The target is a bacterial DUF7660 domain-containing protein, or possibly one domain of it.

Target sequence: MQLHEQLETVVDETTFLAFVAALEKDRRASAGGRVDDFGRNEHGWENHSIEDFLEAAHAWAEDSEFGSKQGLASESPWKKFAVFLFCGKIYE

Starting nanobody, numbered sequentially along the chain: QVQLQESGGGLVQAGGSLRLSCAASGNTLYINWTGWYRQAPGKEREFVAGITRRGTEYADSVKGRFTISRDNAKNTVYLQMNSLKPEDTAVYYCAARDGAINEMYWGQGTQVTVSS

Here is the predicted structure of the unmutated complex.
Amino acid sequence: MQLHEQLETVVDETTFLAFVAALEKDRRASAGGRVDDFGRNEHGWENHSIEDFLEAAHAWAEDSEFGSKQGLASESPWKKFAVFLFCGKIYE
Amino acid sequence: QVQLQESGGGLVQAGGSLRLSCAASGNTLYINWTGWYRQAPGKEREFVAGITRRGTEYADSVKGRFTISRDNAKNTVYLQMNSLKPEDTAVYYCAARDGAINEMYWGQGTQVTVSS
């Protein structure tokens, strides 16, 4: 299952923790991977340090009002937190 | 599905200015890059400008003349085009990247014609 597909399944603590495990595996798989012409590896990680990951997730949350205008306002808190972490990977 | 709608194209004399708009709608949650490309008749589509939260980038041919900017509240990206030249004549396409699936979405394009 692709990481973004697993993100769609998050509704509770169990599915959230499963997603976090998948995100960790995804990051480990990106180590030593090929980097494209834009500095991105083949797994789509835009942020490469703990600091950049946390900053990106925080910036996404501020910029988007935690996704409230993009359909996240009515989702479970577990889904919102999973999206927050996922944006640490992809937000640039 | 993300939909991108360009507006603001038209006919302008050399040295003039236009402002293009790109409004995004649909599932925009994971959009992590927005930008502009252009395609002149008989030529390949070429990069013009791009924007993320970290900054902007421009093709060399437009640096100092074009400015890309973003209004997150309106889900809209702008391209301010100043000091236009006949060589800028093209169809301008808005593009956005969905970072979750690593794919690009494209608008239908807006014609910009710069007369001498």
């Amino acid at each position: 299952m692709q990481l973004h597909e697993q993100l769609e399944t998050v509704v509770d603590e169990t599915t959230f923790l499963a997603f976090v495990a998948a995100l960790e595996k995804d990051r480990r798989a990106s180590a030593g991977g090929r980097v494209d012409d834009f500095g991105r590896n083949e797994h789509g990680w835009e942020n490469h340090s703990i600091e950049d990951f946390l900053e990106a997730a925080h910036a996404w949350a501020e910029d988007s009002e935690f996704g409230s205008k993009q359909g996240l306002a009515s989702e479970s808190p577990w889904k919102k937190f999973a999206v927050f972490l996922f944006c640490g990977k992809i937000y640039e | 599905q993300v939909q991108l709608q360009e507006s603001g194209g038209g006919l302008v004399q050399a040295g003039g200015s236009l402002r293009l708009s790109c409004a995004a709608s649909g599932n925009t949650l994971y959009i992590n890059w927005t930008g502009w490309y252009r395609q002149a008749p008989g030529k390949e589509r070429e990069f013009v400008a791009g924007i993320t939260r970290r900054g902007t980038e421009y093709a060399d041919s437009v640096k100092g003349r074009f400015t890309i900017s973003r209004d997150n509240a309106k889900n809209t990206v702008y391209l301010q085009m100043n000091s236009l030249k006949p060589e800028d004549t093209a169809v301008y396409y808005c593009a956005a990247r969905d970072g979750a699936i690593n794919e690009m979405y494209w608008g239908q394009g807006t014609q910009v014609t710069v007369s001498s």

All structures and effects described here come from computer predictions, and none has been confirmed by experiment.

## Position 101

The starting nanobody is the template, the design to beat until a mutant replaces it. The first mutant has phenylalanine in place of Ile101, a CDR3 residue resting against the target's His4. It comes out behind in the prediction. Its placement on the target is uncertain, so the idea that the ring is too bulky here remains a guess.

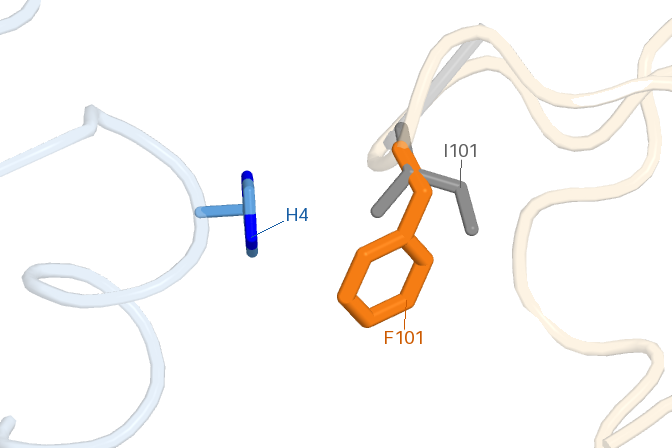
Phenylalanine in place of Ile101 near His4, with the old side chain gray, the new one orange and target residues blue. The close-ups each come from a single predicted structure, whose polar contacts are dashed; a bond that most other predictions lack is treated as absent in the text.

## Positions 97 and 102

This CDR3 mutant combines glycine in place of Arg97, which lies near the target's like-charged Arg40, with serine in place of Asn102, which has no consistent partner. The pair is predicted to be deleterious. No reliable arrangement emerges, and any relief of charge repulsion is evidently insufficient. The two substitutions cannot be judged separately.

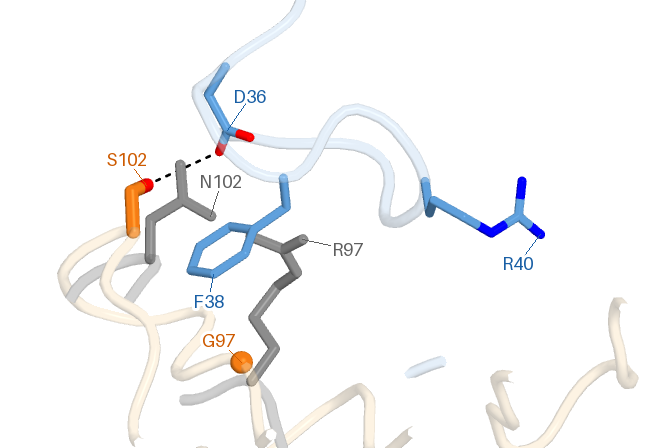
Glycine in place of Arg97 and serine in place of Asn102, with the target's Asp36, Phe38 and Arg40.

## Position 32

In CDR1, Asn32 hydrogen-bonds to the backbone of the target's Ile90 and touches Glu92. Arginine in place of Asn32 is predicted to impair binding. The modelled complex is too uncertain to read, but despite the nearby acid, a long side chain may be unable to reproduce asparagine's short reach to the backbone.

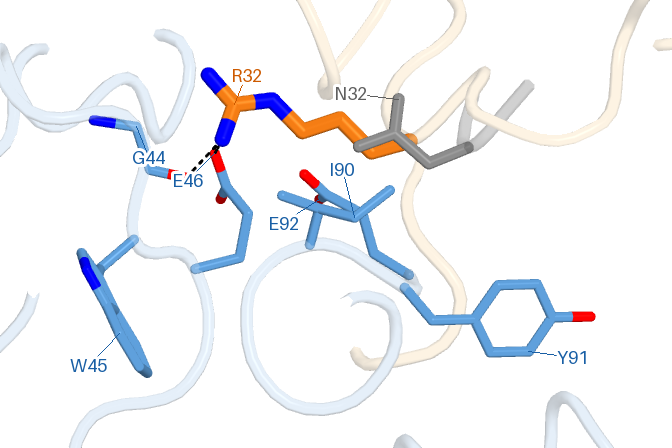
Arginine in place of Asn32, with the target's Glu46, Ile90, Tyr91 and Glu92.

## Position 99

Gly99 of CDR3 only grazes the target's Ile90. With glutamate in place of Gly99, the nanobody is predicted to bind more weakly. It finds no dependable position on the target. The loop may need glycine's small size or its freedom to adopt unusual backbone angles.

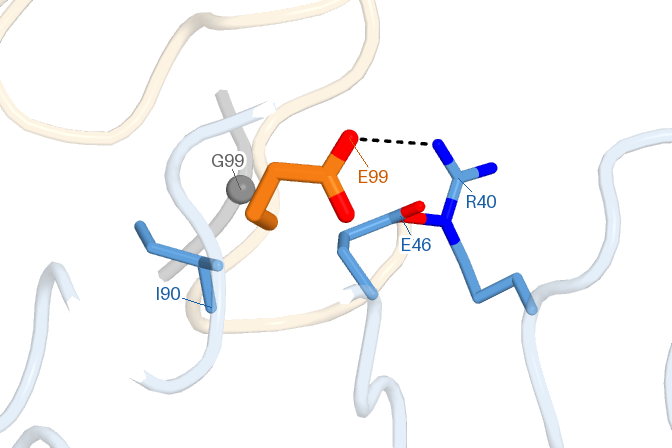
Glutamate in place of Gly99, with the target's Arg40, Glu46 and Ile90.

## Position 53

Next comes proline in place of Arg53. This CDR2 arginine forms a salt bridge with the target's Glu55, lies against Ala56, Ala59, Tyr91 and Glu92, and pairs its backbone with that of Glu92. The substitution is predicted to destabilize the complex. The resulting structure is unreliable, though proline's missing amide hydrogen and rigid ring could well disrupt the backbone pairing.

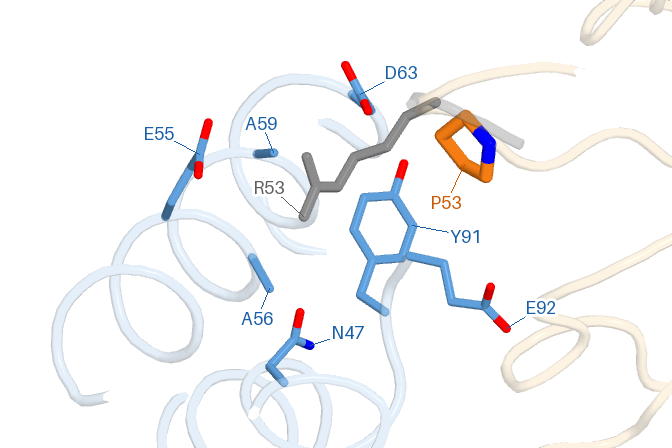
Proline in place of Arg53, with the target's Glu55, Ala56, Ala59, Tyr91 and Glu92.

## Position 52

Thr52 of CDR2 sits against Glu92, the last residue of the target chain. Phenylalanine in place of Thr52 is predicted to improve binding, and this mutant becomes the template.

The ring still touches only Glu92. Elsewhere, the nanobody's Asn32 gains contact with the target's Tyr91, Arg53 hydrogen-bonds to the Tyr91 backbone, and framework Arg70 forms a salt bridge with the target's Asp63, while Arg54 loses its side-on contact with Glu92. The benefit may come from this resettling more than from the ring itself.

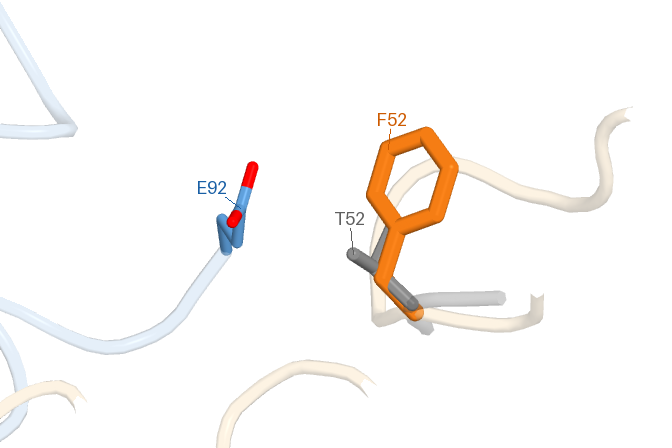
Phenylalanine in place of Thr52, with the target's Glu92.

## Position 30

Tyr30 of CDR1 occupies a largely hydrophobic patch formed by the target's Leu7, Phe86, Cys87 and Ile90. A mutant with tryptophan in place of Tyr30 comes out behind in the prediction.

Tryptophan reaches Val83 but leaves Cys87, and the nanobody shifts. Its Arg54 gains a hydrogen bond to the target's Asp52 backbone, but Leu29 comes away from Trp60 and Asn32 from Tyr91. The larger ring seems to fit only by displacing its neighbors.

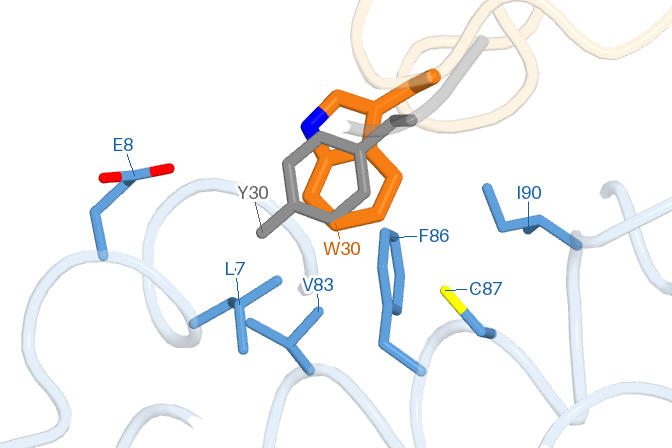
Tryptophan in place of Tyr30, with the target's Leu7, Val83, Phe86, Cys87 and Ile90.

## Position 53 again

This mutant has tyrosine in place of Arg53, which by now supplements its earlier contacts with hydrogen bonds to the target's Asn47 and Tyr91 backbone. The substitution is predicted to be neutral, and the template keeps arginine.

Tyrosine gives up those bonds and the Glu55 salt bridge, yet still covers Ala56, Ala59, Tyr91 and Glu92 and retains the backbone pairing. This suggests that positive charge is dispensable here when packing is preserved.

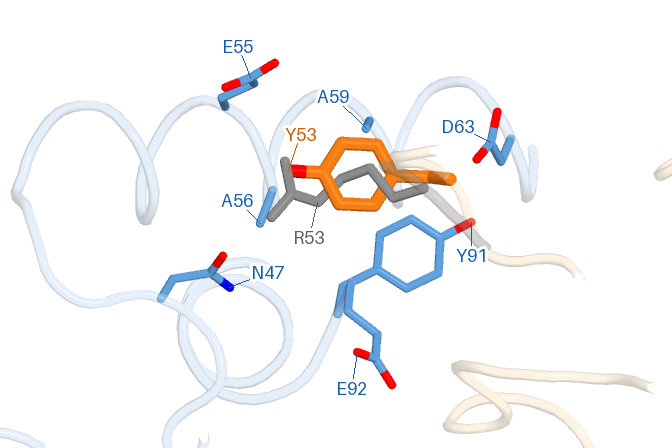
Tyrosine in place of Arg53, with the target's Asn47, Glu55, Ala56, Ala59, Tyr91 and Glu92.

## Positions 27 and 30

Two CDR1 substitutions come together: histidine in place of Asn27, which brushes the target's Gln70, and aspartate in place of Tyr30, the ring in the hydrophobic patch. The mutant is predicted to bind much more weakly. No trustworthy complex forms in the model. Putting a short, charged group against Phe86 and Ile90 is the likelier cause, although the histidine may contribute.

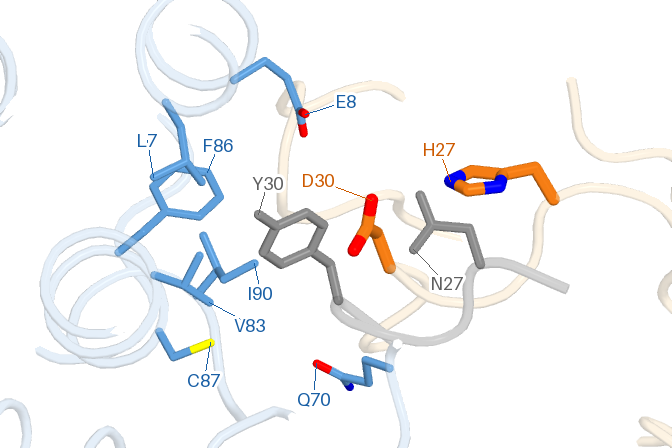
Histidine in place of Asn27 and aspartate in place of Tyr30, with the target's Leu7, Gln70, Phe86 and Ile90.

## Position 102

Asn102 of CDR3 still has no lasting contact with the target. Arginine in place of Asn102 is predicted to be beneficial and joins the template. It hydrogen-bonds to the backbone of the target's Glu42 and lies against Gly44. Its length probably lets it reach a loop that asparagine cannot, and the modelled link is to the backbone, with no salt bridge to the acid.

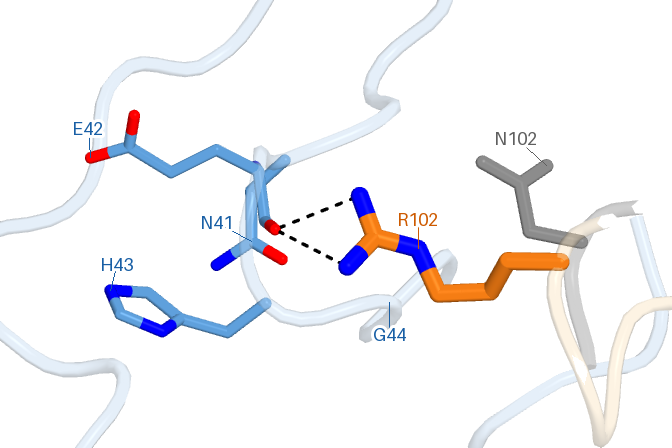
Arginine in place of Asn102, with the target's Asn41, Glu42, His43 and Gly44.

## Positions 28 and 53

Here tyrosine in place of Thr28 accompanies histidine in place of Arg53. The CDR1 threonine hydrogen-bonds to the target's Gln70 through backbone and side chain, while the arginine spans Asn47, Glu55, Ala56, Ala59, Tyr91 and Glu92. The mutant comes out ahead in the prediction, and both substitutions are carried forward.

Tyr28 keeps the backbone bond and lays its ring against Gln70. His53 hydrogen-bonds to Glu55 and touches Ala59 and Tyr91, but lacks the backbone pairing with Glu92. The nanobody's Leu29 also gains a backbone bond to Gln70, Tyr30 reaches Val83, and Arg54 bonds to the Asp52 backbone. CDR1 may be better seated, but neither substitution can take sole credit.

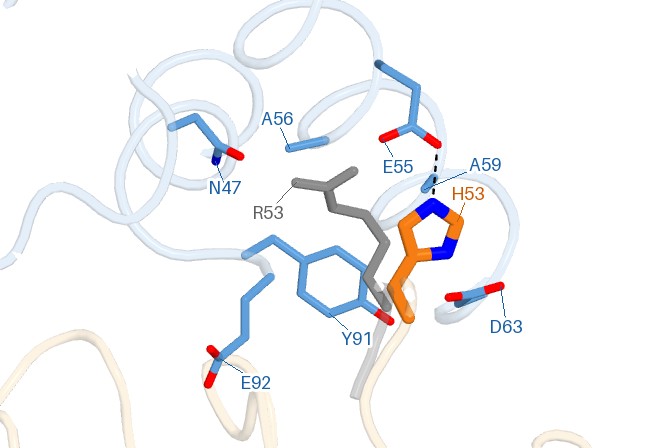
Histidine in place of Arg53, with the target's Glu55, Ala59, Tyr91 and Glu92.

## Position 52 again

Threonine in place of Phe52, whose ring leans on the target's Glu92, restores the original residue. This is predicted to stabilize the complex, and the mutant becomes the template.

Thr52 now hydrogen-bonds to the Glu92 backbone, and neighboring His53 takes over backbone pairing with Glu92 from Arg54. The nanobody's Ala100 loses a backbone bond to the target's His4. Since phenylalanine was favored earlier, the preference here appears to depend on context, perhaps on whether position 53 holds arginine or histidine.

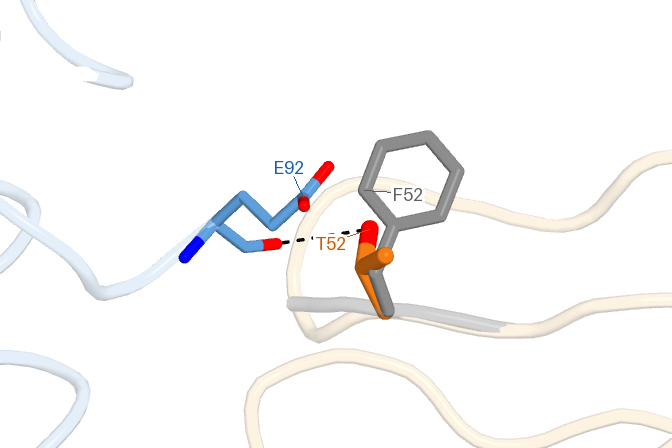
Threonine in place of Phe52, with the target's Glu92.

## Position 100

Ala100 of CDR3 nestles against the target's Phe86. Phenylalanine in place of Ala100 is predicted to be strongly deleterious. The ring reaches His4 and Leu7 as well as Phe86, but the nanobody's Ile101 loses contact with His4. The added bulk probably pushes the loop out of position, so touching more of the target brings no advantage.

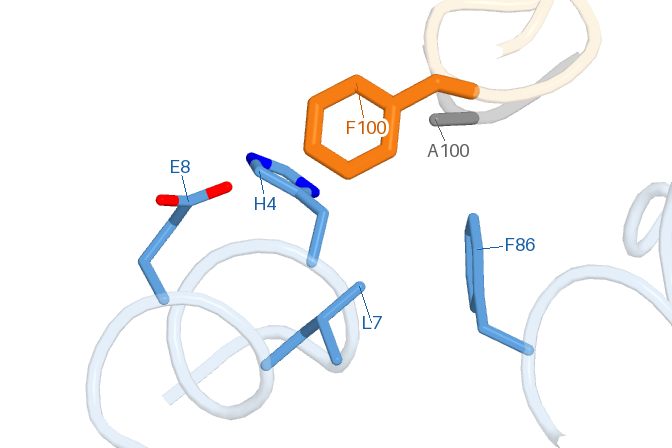
Phenylalanine in place of Ala100, with the target's His4, Leu7 and Phe86.

## Position 99 again

This mutant carries leucine in place of Gly99, at the fringe of the target's Ile90. It falls far behind in the prediction, and its contacts cannot be assigned with confidence. With both a charged and a hydrophobic replacement disfavored, limited room or a need for glycine's flexibility is a better explanation than polarity.

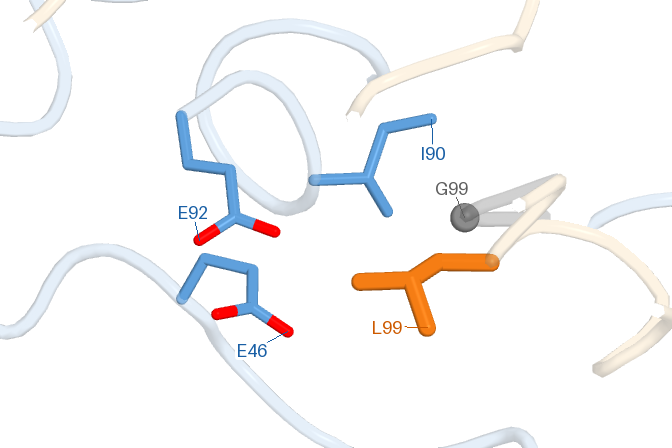
Leucine in place of Gly99, with the target's Glu46, Ile90 and Glu92.

## Positions 32 and 100

Isoleucine in place of Asn32 is paired with asparagine in place of Ala100. The original asparagine bonds to the target's Ile90 backbone and touches Tyr91 and Glu92, and the alanine meets Phe86. Together the substitutions are predicted to impair binding severely.

Ile32 touches the same residues but cannot make the side-chain hydrogen bond. Asn100 extends to His4, while the nanobody's Ile101 loses that contact and Arg97 loses a salt bridge to the target's Glu46. Either the missing bond or crowding in CDR3 could be responsible.

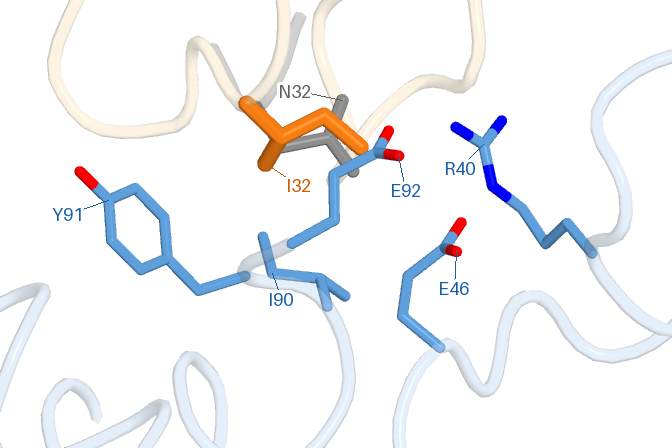
Isoleucine in place of Asn32, with the target's Ile90, Tyr91 and Glu92.

## Positions 100 and 102

This mutant has proline in place of Ala100, beside the target's Phe86, and threonine in place of Arg102, which bonds to the Glu42 backbone. The pair is predicted to destabilize the complex markedly. The model settles on no convincing arrangement. Proline may distort CDR3 and threonine is probably too short to reach Glu42, but their shares are unknown.

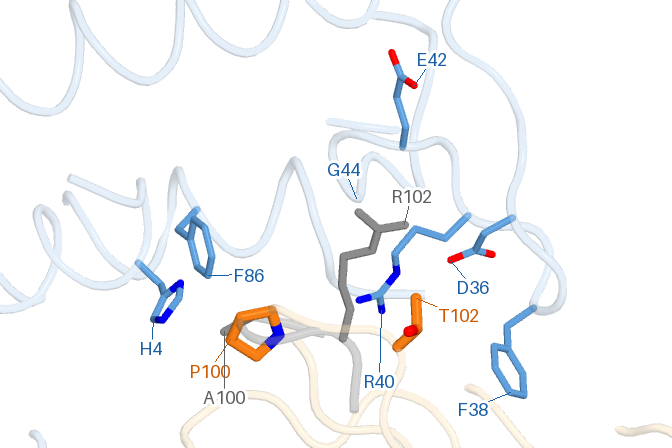
Proline in place of Ala100 and threonine in place of Arg102, with the target's His4, Glu42, Gly44 and Phe86.

## Position 54

Arg54 of CDR2 hydrogen-bonds to the target's Asn47 and forms a salt bridge with Glu55. With phenylalanine in place of Arg54, the nanobody is predicted to bind more weakly.

The ring lies against Glu55, Ala56 and Glu92 and its backbone pairs with Glu92, but arginine's polar links are gone. The nanobody's His53 also swaps Glu55 for Asp63. Nonpolar contact seems a poor substitute for charge on this acidic surface.

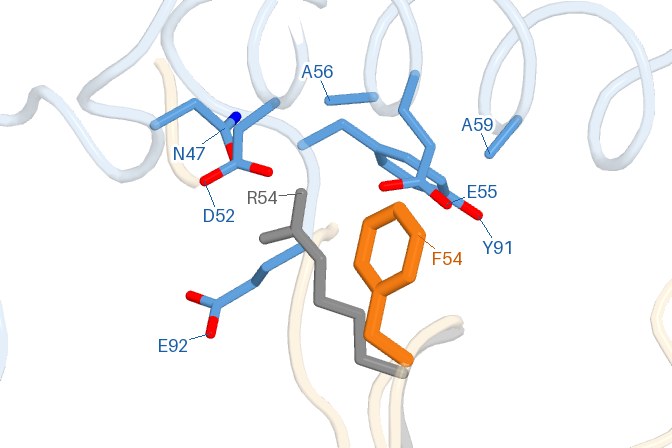
Phenylalanine in place of Arg54, with the target's Asn47, Glu55, Ala56 and Glu92.

## What the target favors

The best design has tyrosine in place of Thr28, histidine in place of Arg53 and arginine in place of Asn102. It comes out far ahead of the start in the prediction, with a confidently modelled interface.

Final nanobody: QVQLQESGGGLVQAGGSLRLSCAASGNYLYINWTGWYRQAPGKEREFVAGITHRGTEYADSVKGRFTISRDNAKNTVYLQMNSLKPEDTAVYYCAARDGAIREMYWGQGTQVTVSS

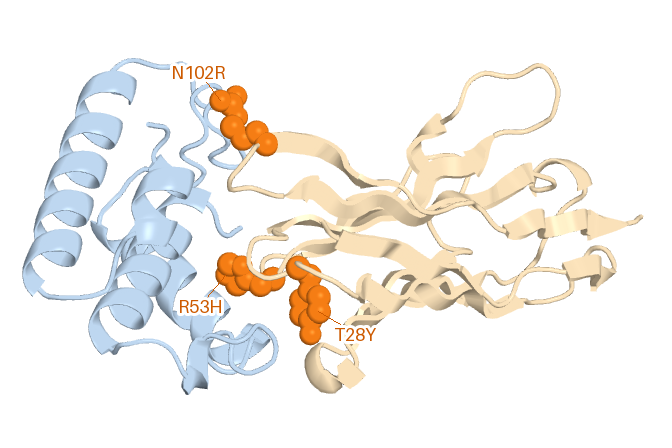
The final complex, with the target pale blue, the nanobody pale orange and side chains that differ from the start as orange spheres.

In CDR1, the predictions favor tyrosine at position 30 for the target's Val83, Phe86, Cys87 and Ile90, and asparagine at 32 for the Ile90 backbone. The nanobody's Tyr28 and Leu29 hold the target's Gln70, with Leu29 also covering Trp60.

In CDR2, they favor polar partners for the target's Glu55 and Glu92: histidine at 53, threonine at 52 in that context, and arginine at 54. Framework Arg70 and Asn72, though never varied, engage the target's Asp63.

In CDR3, they favor a compact stretch of Gly99, Ala100 and Ile101 beside the target's Ile90, Phe86 and His4. Arginines flank it, with Arg97 forming salt bridges to Glu46 and Glu92, and Arg102 reaching the Glu42 backbone.

The predictions argue against extra bulk at positions 30 and 99 to 101, proline at 53, and giving up the hydrogen bond at 32 or the charge at 54.